Client: The target is the cystatin fetuin-A-type domain of antihemorrhagic factor HSF, from Protobothrops flavoviridis.

Target sequence: VRGDLECDDKEAKNWADDAVRYINEHKLHGHKQALNVIKNICVVPWNGDLVAVFLELNLLETECHVLDPTPVEKCTVRQQHNHAVEMDCDAKIMFNVETFKRDVFVKCH

Starting nanobody, numbered sequentially along its chain: QLQLVESGGGLVQAGGSMRLSCAASRNIDFSVNGWHRQAPGKQRELVAKIFAEYAKYADSVKGRFTISRDNTKNTVYLQMNSLKVEDTAVYYCAAANRNGTWLYWGQGTQVTVSS

Modelled complex:
Amino acid sequence: VRGDLECDDKEAKNWADDAVRYINEHKLHGHKQALNVIKNICVVPWNGDLVAVFLELNLLETECHVLDPTPVEKCTVRQQHNHAVEMDCDAKIMFNVETFKRDVFVKCH
Amino acid sequence: QLQLVESGGGLVQAGGSMRLSCAASRNIDFSVNGWHRQAPGKQRELVAKIFAEYAKYADSVKGRFTISRDNTKNTVYLQMNSLKVEDTAVYYCAAANRNGTWLYWGQGTQVTVSS
């Protein structure tokens, strides 16, 4: 499902939030990222009990530093020269349909 | 608030076939969907589940039942072949969140298999 903030598939958003949480938890420096747009999501069978959830995400840098305990949902979006600071990420969530365990892999640029 | 509505149940003779449908009120592409059943005096049991093209079945129905999904119609199906009296139950459509909780349930449709 492609969408912007108006096109809200609740389960797609939940998958994207898992990826964003992973990104913020694994940043050593800088500011927390907030979900802006799910550019693409697809779900494909993999191997055994695994299904892969692929996401293309556009994120917005927030004013909260990564060590700030404030939940990202409450962080104000950072502005530089009257523009939000954007980041695009590709994520893969390997989901076990039997155990519901998730492993997240992310590449941002 | 996802709503699920089952249809297609009824009376069928042993050895016969029946197809159940589950219409969803919104997109179900990104959730695990399943069919459960409950026979009188028995615990509700998972019969089949599907996520994307991944499908898995209870041992008691393997080779006889097929779960499928039509994402353009937001509908999940259960094709039941070679029906047995033991398949008599109320069949429920359900959807699980990604944490494994079956959060959304239909009201059920009765399937009765007579000899």

Consultant: The structures and the effects of each change are computed predictions rather than measurements.

Client: If the binder's CDR2 carries E53G, does predicted binding suffer?

Consultant: No, it holds about steady. Glycine removes a negative charge and frees the backbone, but neither version settles reliably on the target, so there are no dependable contacts to compare. The starting design remains the reference, meaning the best so far, on which each variant is built.

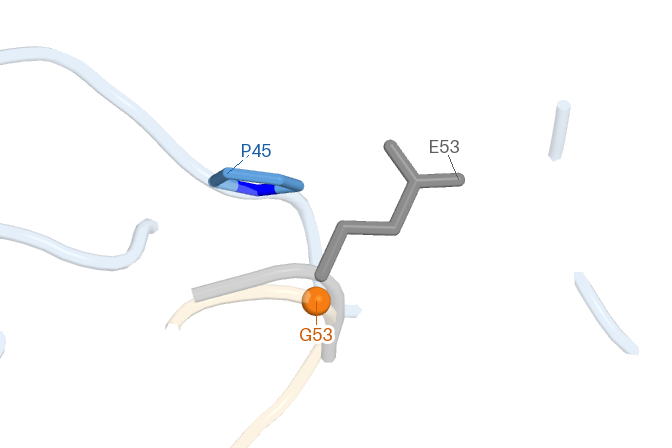
E53G near target P45, with the old side chain in gray, the new residue in orange and the target in blue. In every panel, a dashed line is a polar contact in that particular model; the text goes by what most predictions agree on, which may be fewer bonds.

Client: Compared with the reference, does D29E in CDR1 improve binding?

Consultant: Yes, predicted binding improves greatly, and the nanobody now takes a definite position on the target. Glutamate keeps the charge and reaches one carbon farther, yet it only grazes target V1, too little contact to explain the gain. D29E is carried forward in the new reference.

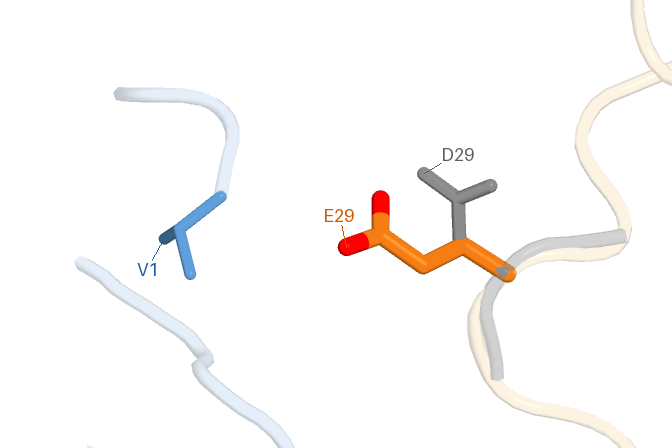
D29E shown with target V1.

Client: Is R98V in CDR3 an improvement over that reference?

Consultant: No, it is predicted to be a large step backward. Binder R98 lies against target N14, W15, D18 and R102, forming a salt bridge to D18 and a backbone hydrogen bond to R102, despite that neighbor's like charge. Valine has neither the reach nor the charge, which may be why no reliable docking remains.

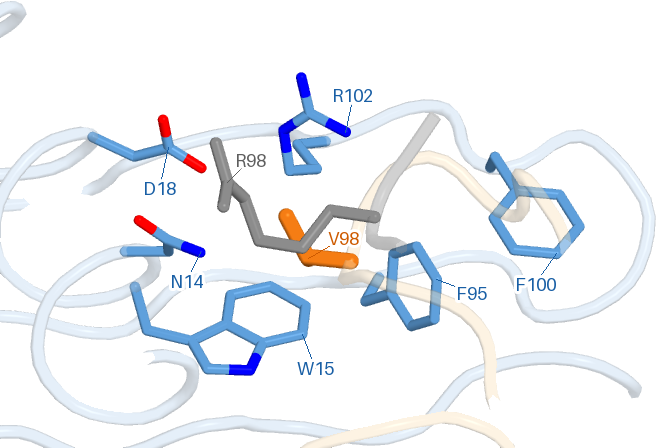
R98V laid onto the reference pose, with target N14, W15, D18, F95, F100 and R102.

Client: Would binding suffer with N99V, next along the loop?

Consultant: Yes, severely, in the prediction. Binder N99 hydrogen bonds to target R102, something valine's hydrocarbon side chain cannot do. The variant's placement becomes uncertain, suggesting that this polar link, or the loop shape asparagine allows, is important.

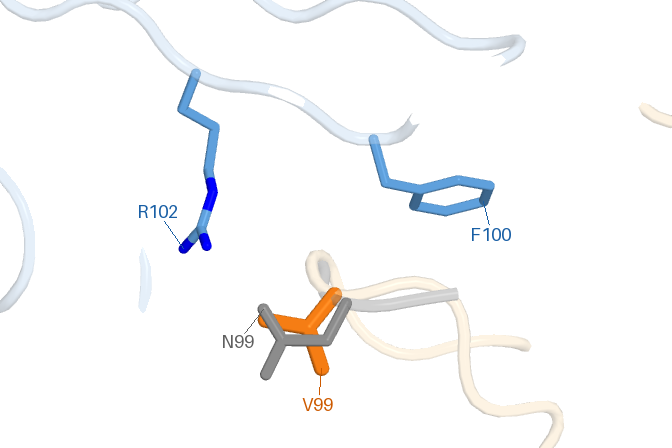
N99V shown with target F100 and R102.

Client: Does the G100Y version of CDR3 bind better than the reference?

Consultant: No, predicted binding declines sharply. Binder G100 just brushes target F100, and with tyrosine no trustworthy complex emerges. The ring may not fit, or the loop may need a backbone conformation that glycine adopts more easily.

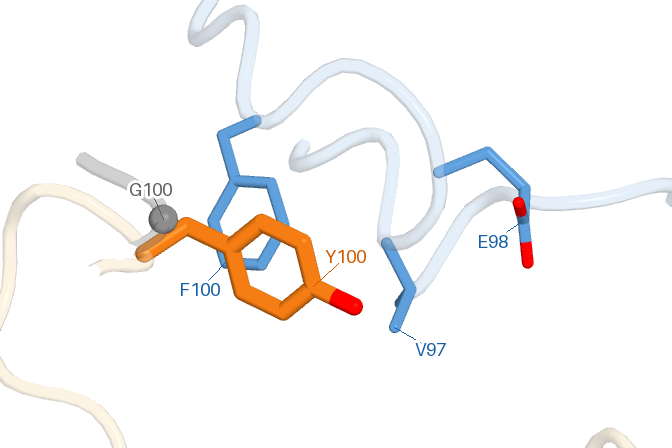
G100Y laid onto the reference pose, with target V97, E98 and F100.

Client: Is the CDR1 variant N27L an improvement?

Consultant: No, it is a predicted step backward. Binder N27 hydrogen bonds to target D9, whereas leucine only skims target R2 and D9. Binder E29 gains a salt bridge to target R2, but that apparently does not make up for the lost bond.

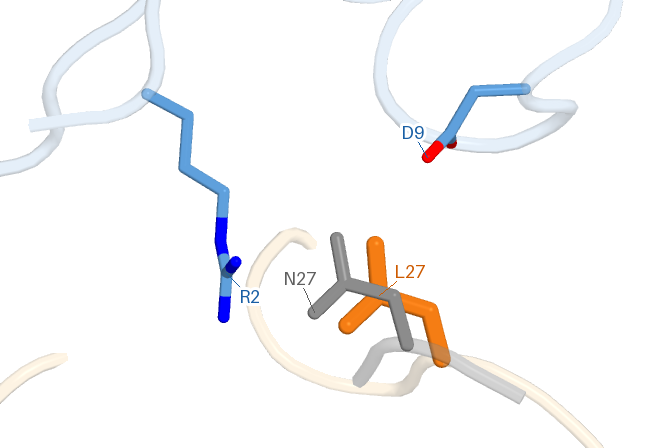
N27L shown with target R2 and D9.

Client: If CDR1 takes F30M, does binding suffer?

Consultant: Yes, it is expected to suffer badly. Binder F30 nestles among target D9, E11, A12, I41 and V43, with a backbone hydrogen bond to W15. Methionine is also hydrophobic, yet it leaves the docking unresolved. The site seems to prefer a broad, rigid ring to a flexible chain.

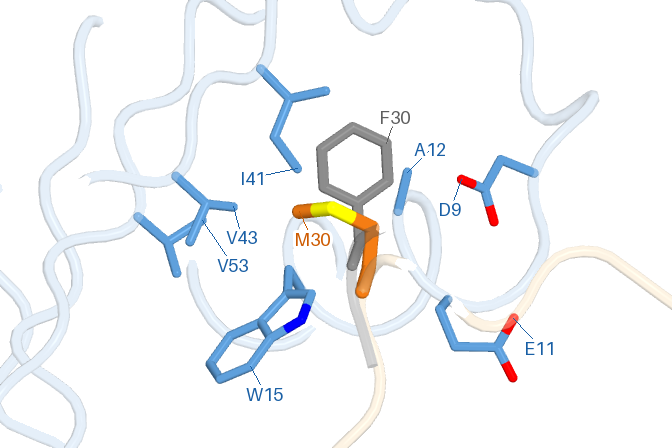
F30M shown with target D9, E11, A12, W15, I41, V43 and V53.

Client: Against the reference, does R98W in the binder improve binding?

Consultant: No, modelled binding falls steeply, and the nanobody has no clear placement. Tryptophan offers ample surface for packing near target W15, but it cannot reproduce arginine's salt bridge to target D18. Bulk alone appears insufficient here.

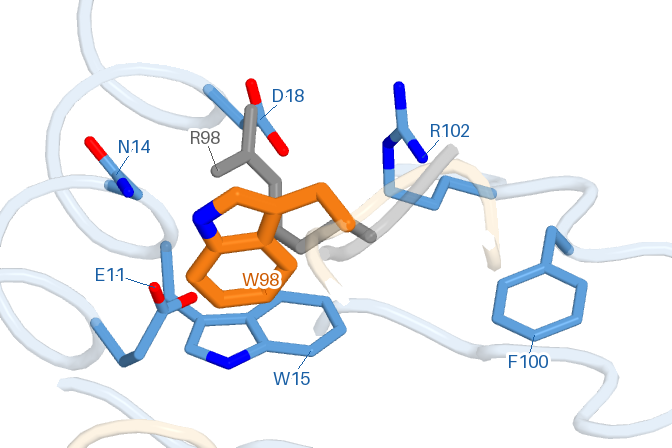
R98W laid onto the reference pose, with target E11, N14, W15, D18, F100 and R102.

Client: Is R98S an improvement at the same position?

Consultant: No, it is a major predicted setback, again without a dependable complex. Serine can hydrogen bond, but it is uncharged and probably too short to cover the stretch of target helix, from N14 to D18, that arginine contacts.

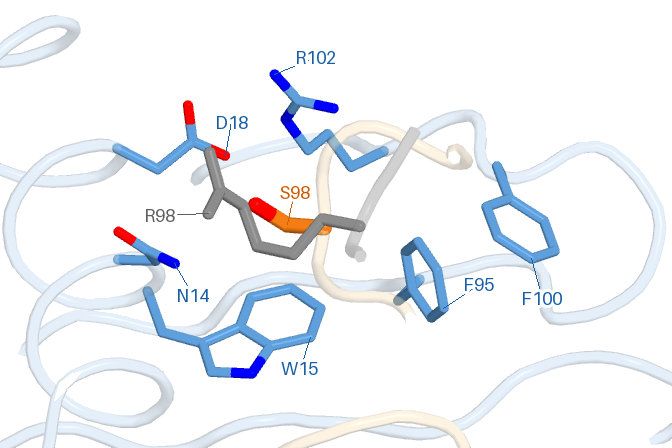
R98S shown with target N14, W15, D18, F95, F100 and R102.

Client: Would K56Y in CDR2 hurt binding?

Consultant: Yes, the predicted loss is large. Binder K56 rests against target E98 and forms a salt bridge with it. Tyrosine gives up that charge pairing, and the docking becomes unreliable, so a positive side chain seems suited to this acidic target loop.

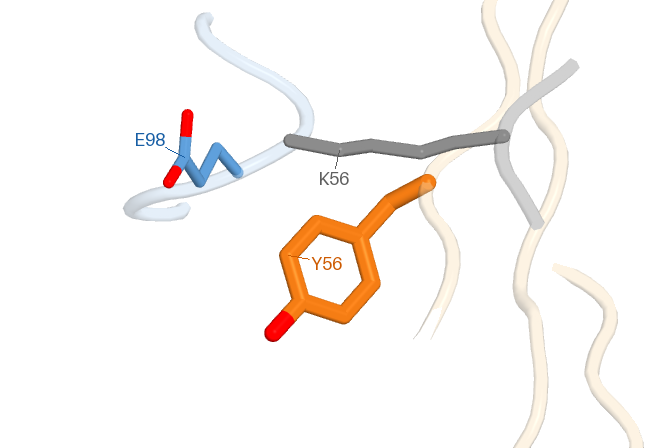
K56Y shown with target E98.

Client: Does S31R in CDR1 bind better than the reference?

Consultant: No, computed binding declines greatly. Like serine, arginine sits against target E11, and it even adds a salt bridge there. However, binder F51 loses its packing with target V53, and binder N99 loses its hydrogen bond to target R102. The new charge pair may come at the expense of the wider fit.

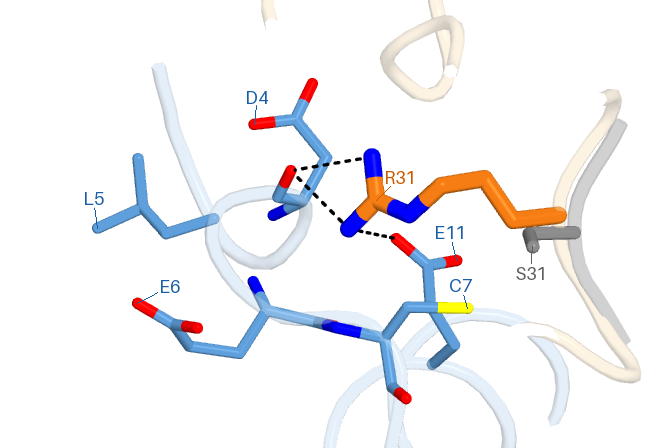
S31R shown with target D4, L5, E6, C7 and E11.

Client: Is the binder's R98K variant an improvement?

Consultant: No, it is predicted to be far worse. Lysine keeps the positive charge, yet no convincing docking survives. Since valine, tryptophan and serine fail too, the contacts around target W15 and D18 probably depend on arginine's particular combination of length, charge and a flat guanidinium group with several hydrogen bond donors.

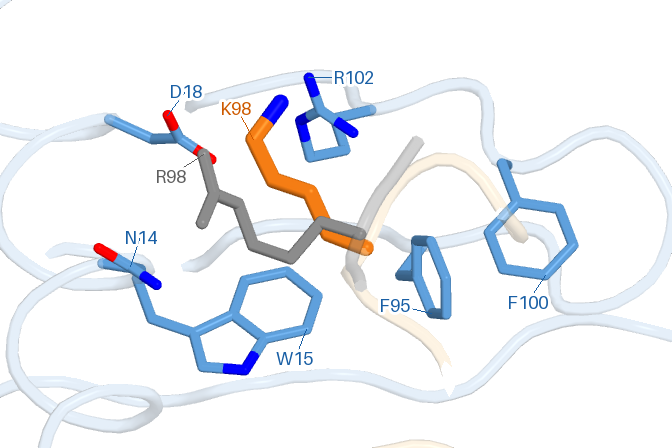
R98K laid onto the reference pose, with target N14, W15, D18, F95, F100 and R102.

Client: If the binder carries S31Y, does binding suffer?

Consultant: No, predicted binding actually improves. Tyrosine keeps the contact with target E11, and binder R98 gains a backbone hydrogen bond to that same residue. The neutral ring may help CDR1 and CDR3 settle together against the target helix. S31Y joins D29E in the new reference.

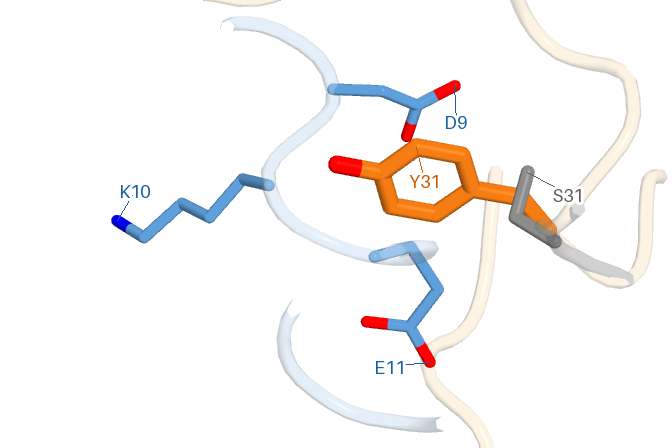
S31Y shown with target D9, K10 and E11.

Client: Compared with this reference, does Y104H in CDR3 improve binding?

Consultant: No, predicted binding is on a par. Binder Y104 makes only glancing contact with target K10, and histidine has no consistent partner on the target. That contact seems to contribute little, and the reference keeps its tyrosine.

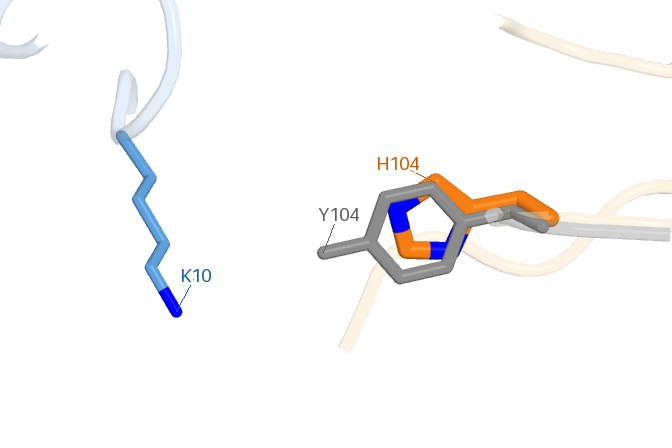
Y104H shown with target K10.

Client: Is R26Y in CDR1 an improvement?

Consultant: No, the prediction is a step backward. Binder R26 lightly touches target D8, while tyrosine makes no lasting contact. Opposite charges attract even without close packing, so arginine may be more useful beside this acidic stretch than its small contact suggests.

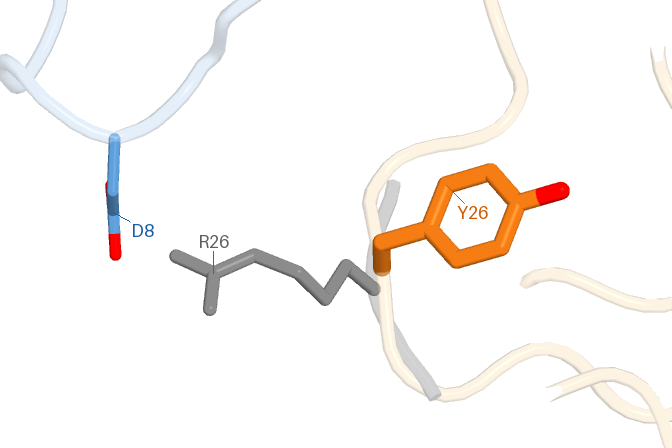
R26Y shown with target D8.

Client: Would binding suffer with Y31D in the binder?

Consultant: Yes, heavily, according to the prediction. Aspartate still lies against target E11, as tyrosine does, but it brings two negative charges together, and the nanobody shifts position. Repulsion is a likely cause. Because arginine also fares badly here, this position seems to prefer a neutral side chain to either charge.

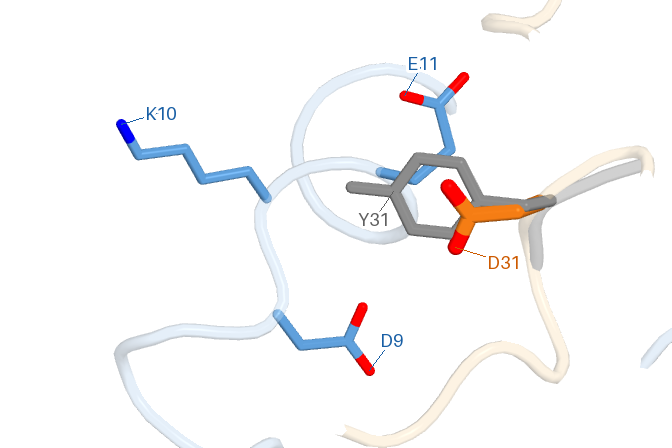
Y31D shown with target D9, K10 and E11.

Client: Does Y54V in CDR2 improve binding over the reference?

Consultant: Yes, predicted binding improves greatly. Binder Y54 hydrogen bonds to target D49 and E98 and leans on D49 and V97. Valine gives up those bonds but packs with target P45 and V51 as well as D49 and V97. Binder K49 also gains contact with target F100, and binder K56 with target D49. The compact side chain probably lets CDR2 sit more snugly on the hydrophobic strands. Y54V is carried into the new reference.

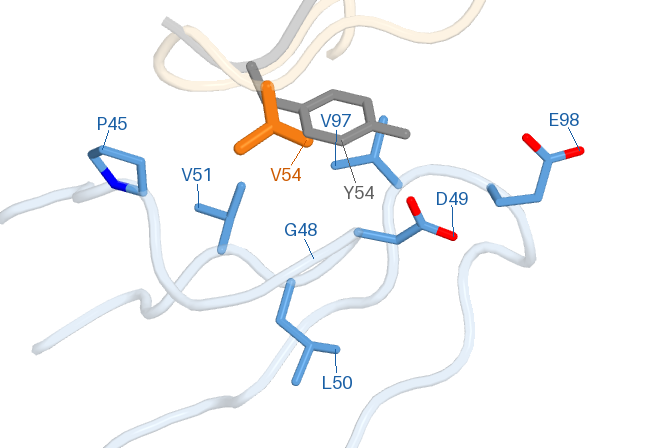
Y54V shown with target P45, G48, D49, L50, V51, V97 and E98.

Client: Is the binder's F30R variant an improvement on that?

Consultant: No, it is a large predicted step backward. Arginine contacts target E11 and forms a salt bridge with it, but loses phenylalanine's packing with target D9, A12, I41 and V43 and the backbone bond to W15. Binder N27, K49 and F51 also lose their respective links to target D9, V97 and V53, although binder A96 gains contact with target F100. A charge pair seems a poor trade for a well-seated ring, and the reference stays.

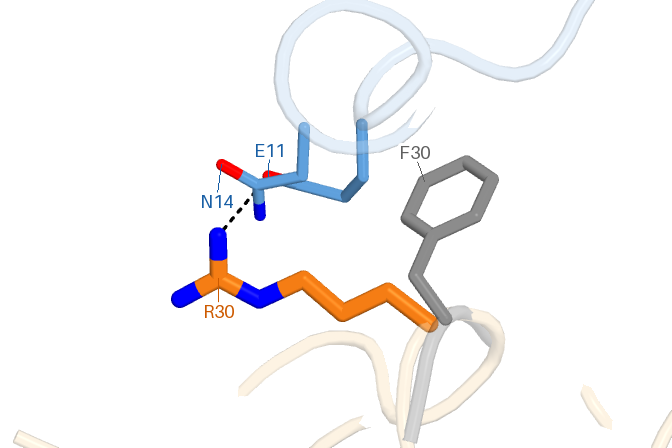
F30R with the old binder laid onto the new pose, showing target E11 and N14.

Client: Which design ranks best overall?

Consultant: The one combining D29E, S31Y and Y54V. It is predicted to bind far better than the start, with a confidently modelled interface.

Its sequence: QLQLVESGGGLVQAGGSMRLSCAASRNIEFYVNGWHRQAPGKQRELVAKIFAEVAKYADSVKGRFTISRDNTKNTVYLQMNSLKVEDTAVYYCAAANRNGTWLYWGQGTQVTVSS

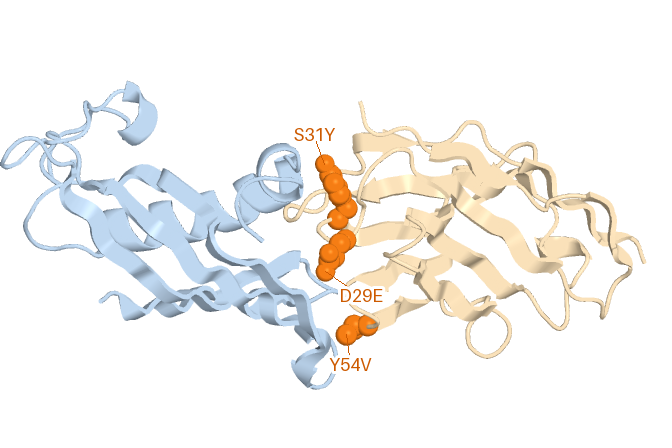
The whole final complex, with the target pale blue, the binder pale orange and the side chains changed by D29E, S31Y and Y54V as orange spheres.

Client: What does this target want from a binder?

Consultant: The predictions favor a hydrophobic center of well-matched shapes: the ring of binder F30 against target A12, I41 and V43, and compact binder V54 against target P45, V51 and V97. Binder V32, F51 and A52 extend that packing, and binder K49 hydrogen bonds to the backbone of target V97 and E98, though no variant tests those positions.

Around that center, they favor specific polar partners. Binder position 98 calls for arginine facing target D18, and positions 27 and 99 for asparagines bonding to target D9 and R102. Binder K56 pairs with a target acid, which is D49 in the best design. The binder also does best with arginine at 26, neutral tyrosine at 31, glycine at 100 and, for reasons the contacts leave open, glutamate at 29.

The predictions argue against replacing binder F30 or R98, even conservatively, making either contact asparagine hydrophobic, putting a charge at 31 or adding bulk at 100. They also disfavor gaining a salt bridge at the cost of existing packing and hydrogen bonds.